Mutating an antibody Fv against an Oceanospirillaceae ABM domain

The target is an ABM domain-containing protein from Oceanospirillaceae, possibly just one domain of it. Its site combines helical surface with neighbouring loops.

Target sequence: MIRVLIERNIMDGLEDIYEESVRNILQSAIQAPGFLAGESMKDASNPLRRLTLSKWRSIQDWNNWNNSNQRTELMYKIDPMLSEPEKITILEHA

Starting Fv: VH: EVKLEESGGGLVQPGGSMKLSCAASGFTFSERRMDWVRQSPEKGLEWVAEIFYKGNNYAIHYAESVKGRFTVSRDDSKSSVYLQMNSLRAEDTGIYYCSGGNSEYWGQGTLVTVSA VL: QVVLTQSPGIMSASPGEKVTITCSASSSVDFMYWFQQKPGTSPKLWIYSTSKLASGVPARFRGSGSGTSYSLTISRMEAEDAATYYCQQLTYPPQTFGGGTKLEIK

Predicted starting complex, target first:
């Protein structure tokens, strides 16, 4: 069982559009094999910094979702909203 | 300082081929989408192709006018993006720019002339 | 694909005049980018996210709009604003540019 942290910085003025797009990608991920949970959060001190935290049965299930055509198509809308490259961190229980 | 530098343009006959290169520096090239955009007096700015990074599965898209004739590729170890152009036509004539950072960064362009 | 139609294609303005350039999309998009280009130079990002000015852009410029209708406005024309302006959408593949608006000083 693993967790995936995605950190994003969005361009000023696109907050509402980003939030809608992230809801859509999470709604699609719910149907992916091995998805267990997910949430979208923002940094309270920097509202342009956004995070998603998801939980997956295995790294193989995450990789299958991450490489899927469905995720790739949904990420097309998110990419132009980013002021910096996103950072993905794979986490395991210590 | 971000720099994008196109090269490889020149004169070519209709039906010919040409390969353009764009060398990038000053940003994390391997994590950014790169685009080719061309410009002519008749059509203005016309998007040609894009190539995503590993995080978006290196997804590639082409303008309808160039599909099947042009191939975009990237080499992250050289911070470079390429445009292979085959079966060139007179309407492909123009200045070809590479662009990155969601259109924030532009090179100076390289002129491609397709003429008998 | 989303077609962007700019209006007018060419216009002139006297110093101090208000200028409005429009960009109409064939279907709804989420935001608009605008570029300024002067002869012999590369396009420069001028307005991003519909209304945000790029670095170094004078405050007399304003971007606005939503859905299918977007505009670039100059509150008071200056000679240095003479250029060609392009709109661009990045919401739906393939990304597309408008045909451009050439703005001249009288």
């Amino acid at each position: 069982m693993i967790r995936v942290l995605i950190e994003r910085n969005i361009m000023d003025g696109l907050e509402d559009i980003y939030e809608e797009s992230v809801r859509n990608i999470l709604q699609s991920a719910i149907q992916a094999p091995g998805f267990l949970a997910g949430e979208s959060m923002k940094d309270a001190s920097n509202p342009l910094r956004r995070l998603t935290l998801s939980k997956w049965r295995s790294i193989q299930d995450w990789n299958n979702w991450n490489n899927s055509n469905q995720r790739t198509e949904l990420m097309y809308k998110i990419d132009p909203m980013l002021s910096e490259p996103e950072k993905i961190t794979i986490l395991e229980h210590a | 300082e971000v720099k994008l530098e196109e090269s490889g343009g020149g004169l070519v006959q209709p039906g010919g081929s040409m390969k353009l290169s764009c060398a990038a520096s000053g940003f994390t090239f391997s994590e950014r989408r790169m685009d080719w955009v061309r410009q002519s007096p008749e059509k203005g700015l016309e998007w040609v192709a894009e190539i995503f990074y590993k995080g978006n599965n290196y997804a590639i898209h082409y303008a309808e006018s160039v599909k099947g004739r042009f191939t975009v590729s990237r080499d992250d170890s050289k911070s470079s993006v390429y445009l292979q152009m085959n079966s060139l036509r007179a309407e492909d004539t123009g200045i070809y720019y590479c662009s990155g950072g969601n259109s924030e960064y532009w090179g100076q362009g390289t002129l491609v002339t397709v003429s008998a | 694909q989303v077609v962007l139609t700019q209006s007018p294609g060419i216009m002139s303005a006297s110093p101090g005049e208000k200028v409005t350039i429009t960009c109409s999309a064939s279907s709804s998009v989420d935001f608009m980018y605008w570029f300024q280009q002067k002869p012999g130079t590369s396009p420069k990002l001028w307005i991003y996210s519909t209304s945000k000015l790029a670095s170094g852009v004078p405050a007399r410029f304003r971007g606005s709009g939503s859905g299918t209708s977007y505009s670039l406005t100059i509150s008071r024309m200056e000679a240095e604003d003479a250029a060609t302006y392009y709109c661009q959408q990045l919401t739906y593949p393939p990304q597309t540019f408008g045909g451009g608006t050439k703005l001249e000083i009288k």

All structures and binding effects here are predicted by computation rather than measured. H: and L: mark the binder's heavy and light chains, each numbered sequentially; unprefixed residues belong to the target. Each trial is compared with the reference, the best design so far.

Trial 1. I'd call histidine in place of H:Asn102, with methionine in place of L:Leu90, a predicted winner. In CDR-H3, asparagine hydrogen-bonds to the backbone of Asp79 and Leu82. Histidine gives up Leu82 but adds a bond to Asp79's side chain, a plausible source of the gain. In CDR-L3, methionine rests on Pro80 as leucine does. Both enter the reference.

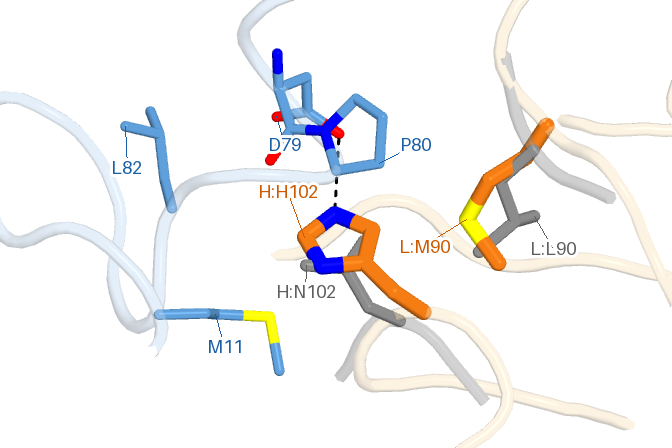
Histidine at H:102 and methionine at L:90 near Asp79, Pro80 and Leu82, with old side chains gray, new ones orange and target residues blue. The close-ups each come from a single predicted structure, whose polar contacts are dashed; the text goes by what most predictions agree on, which may be fewer bonds.

Trial 2. The variant with lysine in place of H:Arg32, tyrosine in place of H:Phe52, threonine in place of L:Met90 and serine in place of L:Tyr92 is annotated as strongly affinity-lowering in prediction. The original residues bond to Ser83's backbone and lie against Tyr76, Asp79, Pro80 and Lys77. No reliable complex emerges, so the cause is unclear.

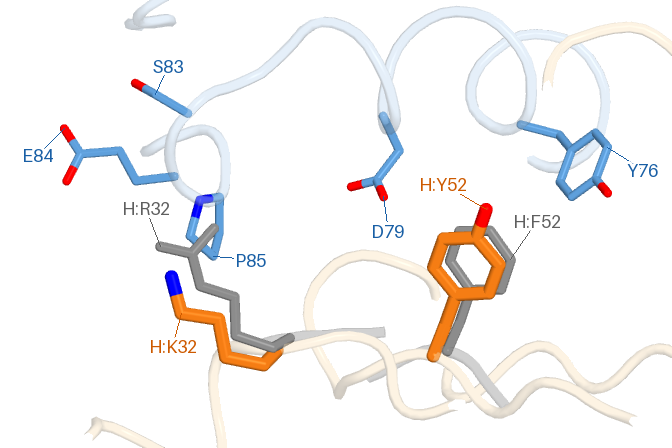
Tyrosine at H:52 and lysine at H:32, with Tyr76, Asp79 and Ser83.

Trial 3. Predicted affinity class for glycine in place of H:Asn57 and phenylalanine in place of L:Met90: severely compromised. Glycine cannot supply the CDR-H2 asparagine's side-chain bonds to Thr72 and the Asn66 backbone, and a rigid ring may crowd Pro80. Without a dependable pose, both explanations remain guesses.

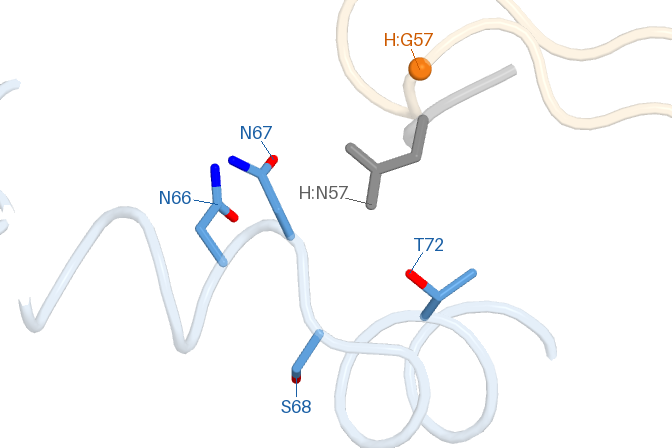
Glycine at H:57, with Asn66, Asn67 and Thr72.

Trial 4. In this model, isoleucine in place of H:Tyr53, arginine in place of L:Asp30, leucine in place of L:Phe31 and tryptophan in place of L:Tyr92 appear to leave the binder far worse at binding. Isoleucine lacks the hydroxyl that tyrosine offers Asp79, while the light-chain changes alter residues touching Leu14, Ile17, Lys77, Pro80 and Met81. The variant's placement is too uncertain to reveal new contacts.

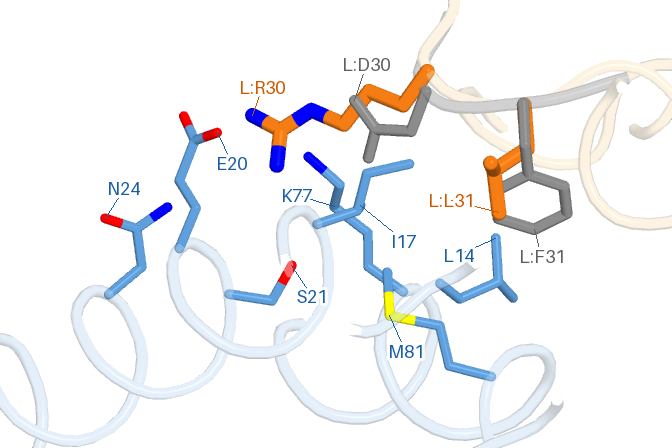
Leucine at L:31 and arginine at L:30, overlaid on the earlier design's pose near Leu14, Ile17 and Met81.

Trial 5. Applied to this binder, glycine in place of H:Ala59, serine in place of L:Asp30, and phenylalanine in place of both L:Tyr48 and L:Met90 are predicted to be highly detrimental. H:Ala59 and L:Tyr48 only graze the target, whereas L:Asp30 meets Ile17 and L:Met90 meets Pro80. Again no trustworthy pose forms. Phenylalanine at L:90 recurs from trial 3, which makes it suspect without isolating it.

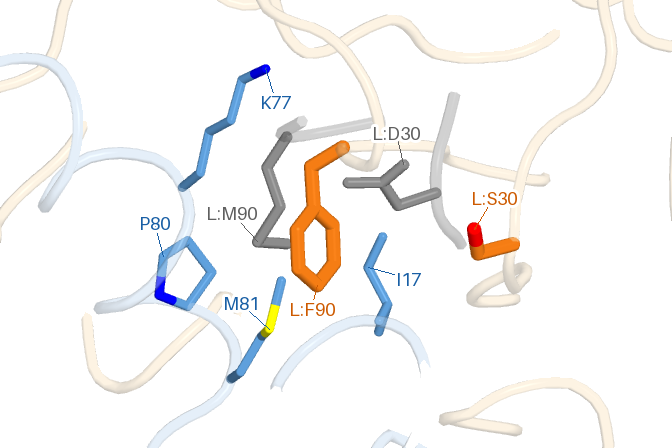
Serine at L:30 and phenylalanine at L:90, with Ile17 and Pro80.

Trial 6. I'd call lysine in place of H:Phe52 a loser for predicted binding. The CDR-H2 ring lies against Tyr76 and Asp79; lysine keeps only Tyr76 and forms no salt bridge with the aspartate. An unpaired charge probably suits this spot less well than a hydrophobic group. The reference remains that of trial 1.

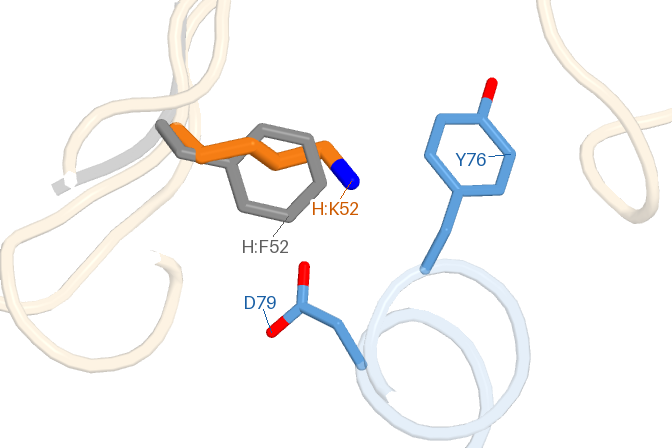
Lysine at H:52, with Tyr76 and Asp79.

Trial 7. The variant with serine in place of H:Glu50, leucine in place of H:Asn56, isoleucine in place of L:Met32 and arginine in place of L:Thr91 is annotated as affinity-enhancing in the model. Serine loses glutamate's hydrogen bond to Tyr76, but leucine trades Thr72 for Met75, a natural hydrophobic partner. Arginine reaches Ile17 and bonds to Ser21, where threonine only brushes Tyr76 and Lys77. L:32 has no steady contact either way. All are carried forward and share the credit.

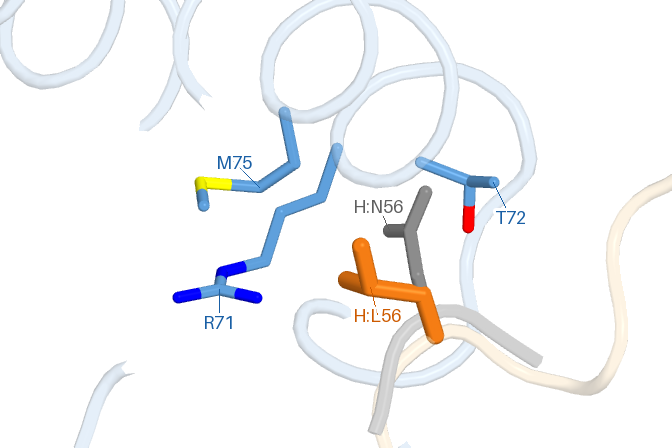
Leucine at H:56, with Thr72 and Met75.

Trial 8. Predicted affinity class for tyrosine in place of H:Leu56 and valine in place of H:His102: badly compromised. Tyrosine keeps Met75 and adds Glu86, but neighbouring H:Asn57 loses its bond to Thr72. Valine still touches Asp79 and Pro80, yet the hydrogen bonds to Asp79 and Leu82 vanish. Those polar losses may outweigh the added packing.

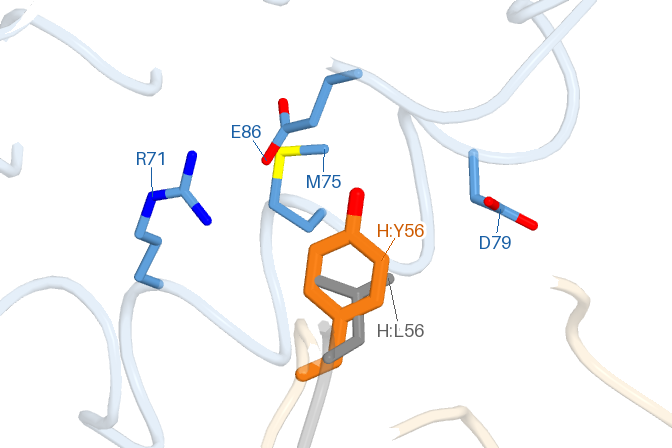
Tyrosine at H:56, with Met75 and Glu86.

Trial 9. In this model, arginine in place of L:Tyr48 appears to leave the binder better at binding. This framework tyrosine leans on Met11, which arginine merely skims. Elsewhere, L:Arg91 gains a bond to Lys77's backbone while H:Arg33 loses its salt bridge with Asp79. The contacts give no clear explanation, though attraction to nearby Asp12 is conceivable. The mutation joins the reference.

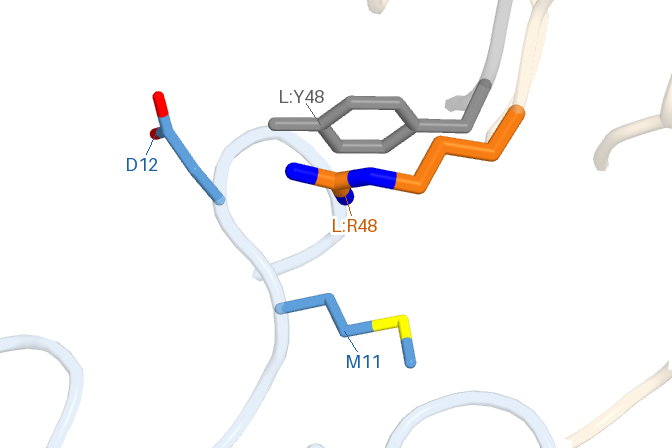
Arginine at L:48, with Met11 and Asp12.

Trial 10. Asparagine in place of L:Asp30 and lysine in place of L:Met90 are together predicted to be detrimental. Asparagine preserves the Ile17 contact, and lysine presses on Pro80, which methionine now only grazes. Proline's nonpolar ring offers a charge no partner, which may be the cost. L:Arg91 also loses its bond to Lys77, although H:Arg33 regains its salt bridge. Neither mutation is kept.

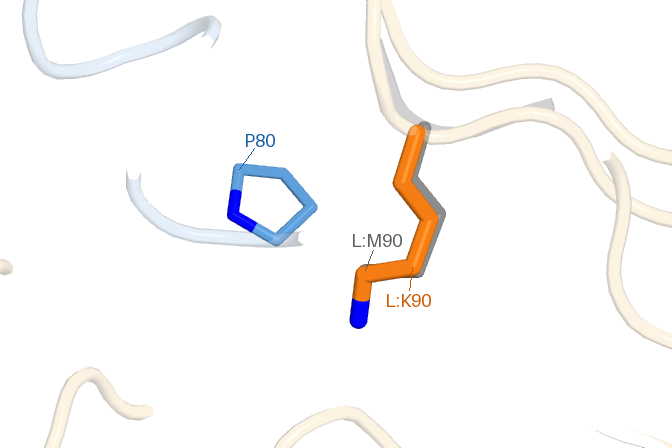
Lysine at L:90 beside Pro80.

Trial 11. I'd call leucine in place of H:Phe52, asparagine in place of H:His102, serine in place of L:Tyr33 and phenylalanine in place of L:Arg91 a winning combination in the prediction. Phenylalanine exchanges arginine's hydrogen bonds for a hydrophobic patch of Leu14, Ile17, Pro80 and Met81, plausibly the main gain. Asparagine bonds to Pro80's backbone instead of Asp79, serine drops tyrosine's faint contacts, and H:Ser50 now bonds to Tyr76. Leucine keeps Tyr76 and loses Asp79, just as lysine does in trial 6, but carries no charge. This becomes the reference.

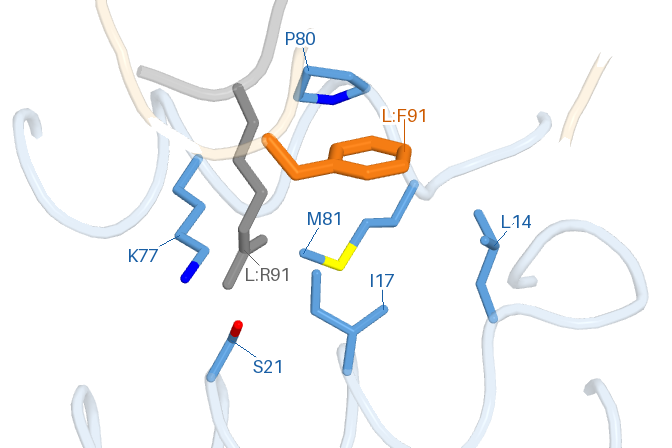
Phenylalanine at L:91, with Leu14, Ile17, Pro80 and Met81.

Trial 12. The variant with glutamine in place of H:Asn57 and valine in place of L:Phe31 is annotated as affinity-enhancing by prediction. The longer amide bonds to Asn67 instead of Asn66 and Thr72. In CDR-L1, valine retains Leu14 but releases Gly13 and Ile17, while L:Arg48 and L:Ser49 gain bonds to Asp12's backbone. The smaller side chain may let that target loop settle closer. Both are adopted.

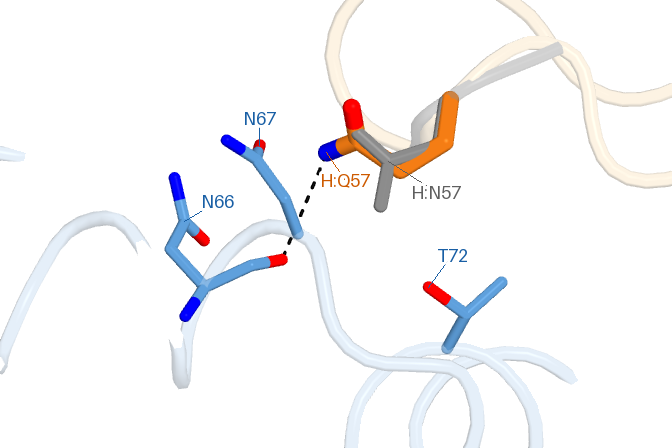
Glutamine at H:57, with Asn66, Asn67 and Thr72.

Trial 13. Predicted affinity class for asparagine in place of both H:Leu56 and H:Gln57, tyrosine in place of L:Ser33 and serine in place of L:Phe91: heavily compromised. The pose shifts. H:56 leaves Met75 and Asp79 for Thr72, H:57 loses its bond to Asn67, and serine abandons the hydrophobic patch for Lys77. New hydrogen bonds, including tyrosine's to Pro80's backbone, apparently cannot repay these losses.

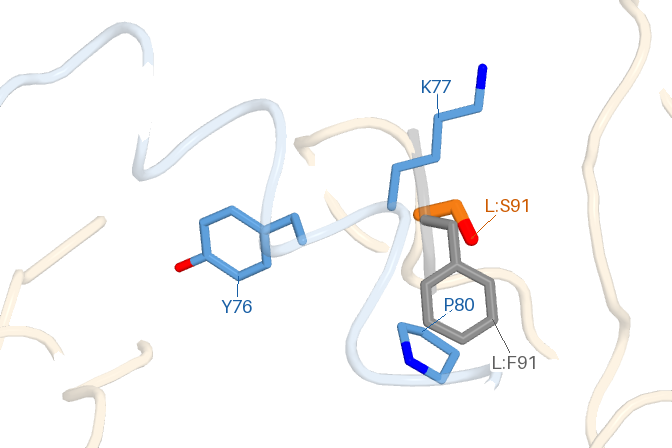
Serine at L:91 near Tyr76, Lys77 and Pro80, with the old binder overlaid on the new pose.

Trial 14. In this model, leucine in place of H:Tyr53 and glycine in place of L:Phe91 appear to leave the binder much worse at binding. Leucine keeps Pro85 but loses both the packing and the hydrogen bond with Asp79. Glycine vacates the hydrophobic patch and scarcely reaches Lys77. Either loss could be decisive.

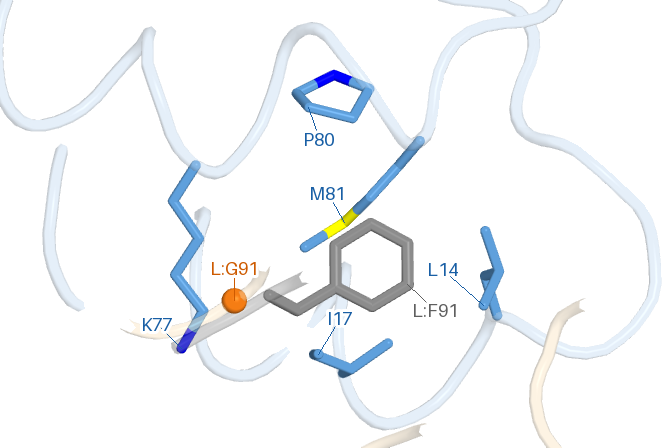
Glycine at L:91, with Leu14, Ile17, Lys77, Pro80 and Met81.

Trial 15. Methionine in place of H:Glu31, asparagine in place of H:Tyr53, lysine in place of H:Asn102 and histidine in place of L:Ser49 are predicted to be strongly detrimental. Methionine keeps Pro85, lysine moves the backbone bond from Pro80 to Leu82, and histidine retains the Asp12 bond while reaching Met11 and Leu14. However, L:Arg48 loses its own Asp12 bond, and the short asparagine at H:53 misses Asp79. That last loss, shared with trial 14, is a likely contributor.

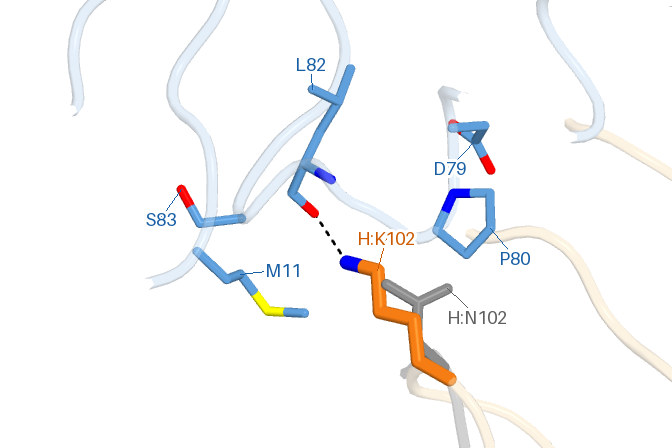
Lysine at H:102, with Met11, Pro80 and Leu82.

The best design is that of trial 12, predicted to bind far better than the start and modelled with a confident interface.

Final Fv: VH: EVKLEESGGGLVQPGGSMKLSCAASGFTFSERRMDWVRQSPEKGLEWVASILYKGLQYAIHYAESVKGRFTVSRDDSKSSVYLQMNSLRAEDTGIYYCSGGNSEYWGQGTLVTVSA VL: QVVLTQSPGIMSASPGEKVTITCSASSSVDVISWFQQKPGTSPKLWIRSTSKLASGVPARFRGSGSGTSYSLTISRMEAEDAATYYCQQMFYPPQTFGGGTKLEIK

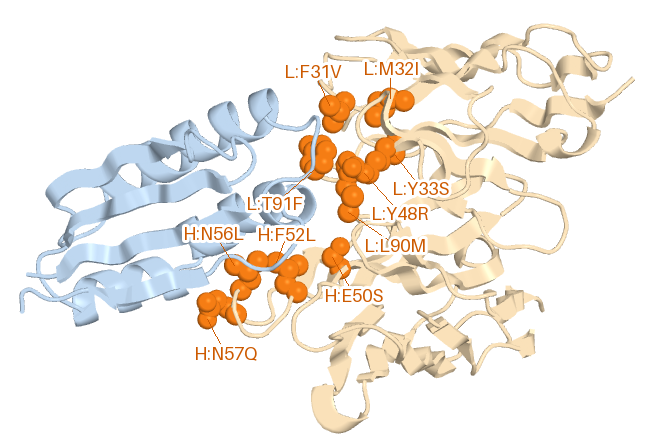
The final complex, with the target pale blue, the binder pale orange and side chains that differ from the start as orange spheres.

The predictions favor hydrophobic contact bordered by hydrogen bonds, though most positions are tested only in combination. They favor phenylalanine at L:91 against Leu14, Ile17, Pro80 and Met81, with methionine at L:90 and compact valine at L:31. In CDR-H2, they favor leucines at H:52 and H:56 for Tyr76 and Met75, serine at H:50 and tyrosine at H:53 bonding to Tyr76 and Asp79, and glutamine at H:57 for Asn67. Asparagine or histidine at H:102 grips the backbone around Pro80, while L:Arg48, L:Ser49 and L:Lys52 engage Asp12. Avoid lysine at H:52 and, more tentatively, lysine or phenylalanine at L:90, tiny residues at L:91, valine at H:102 and any replacement of H:Tyr53 that gives up Asp79.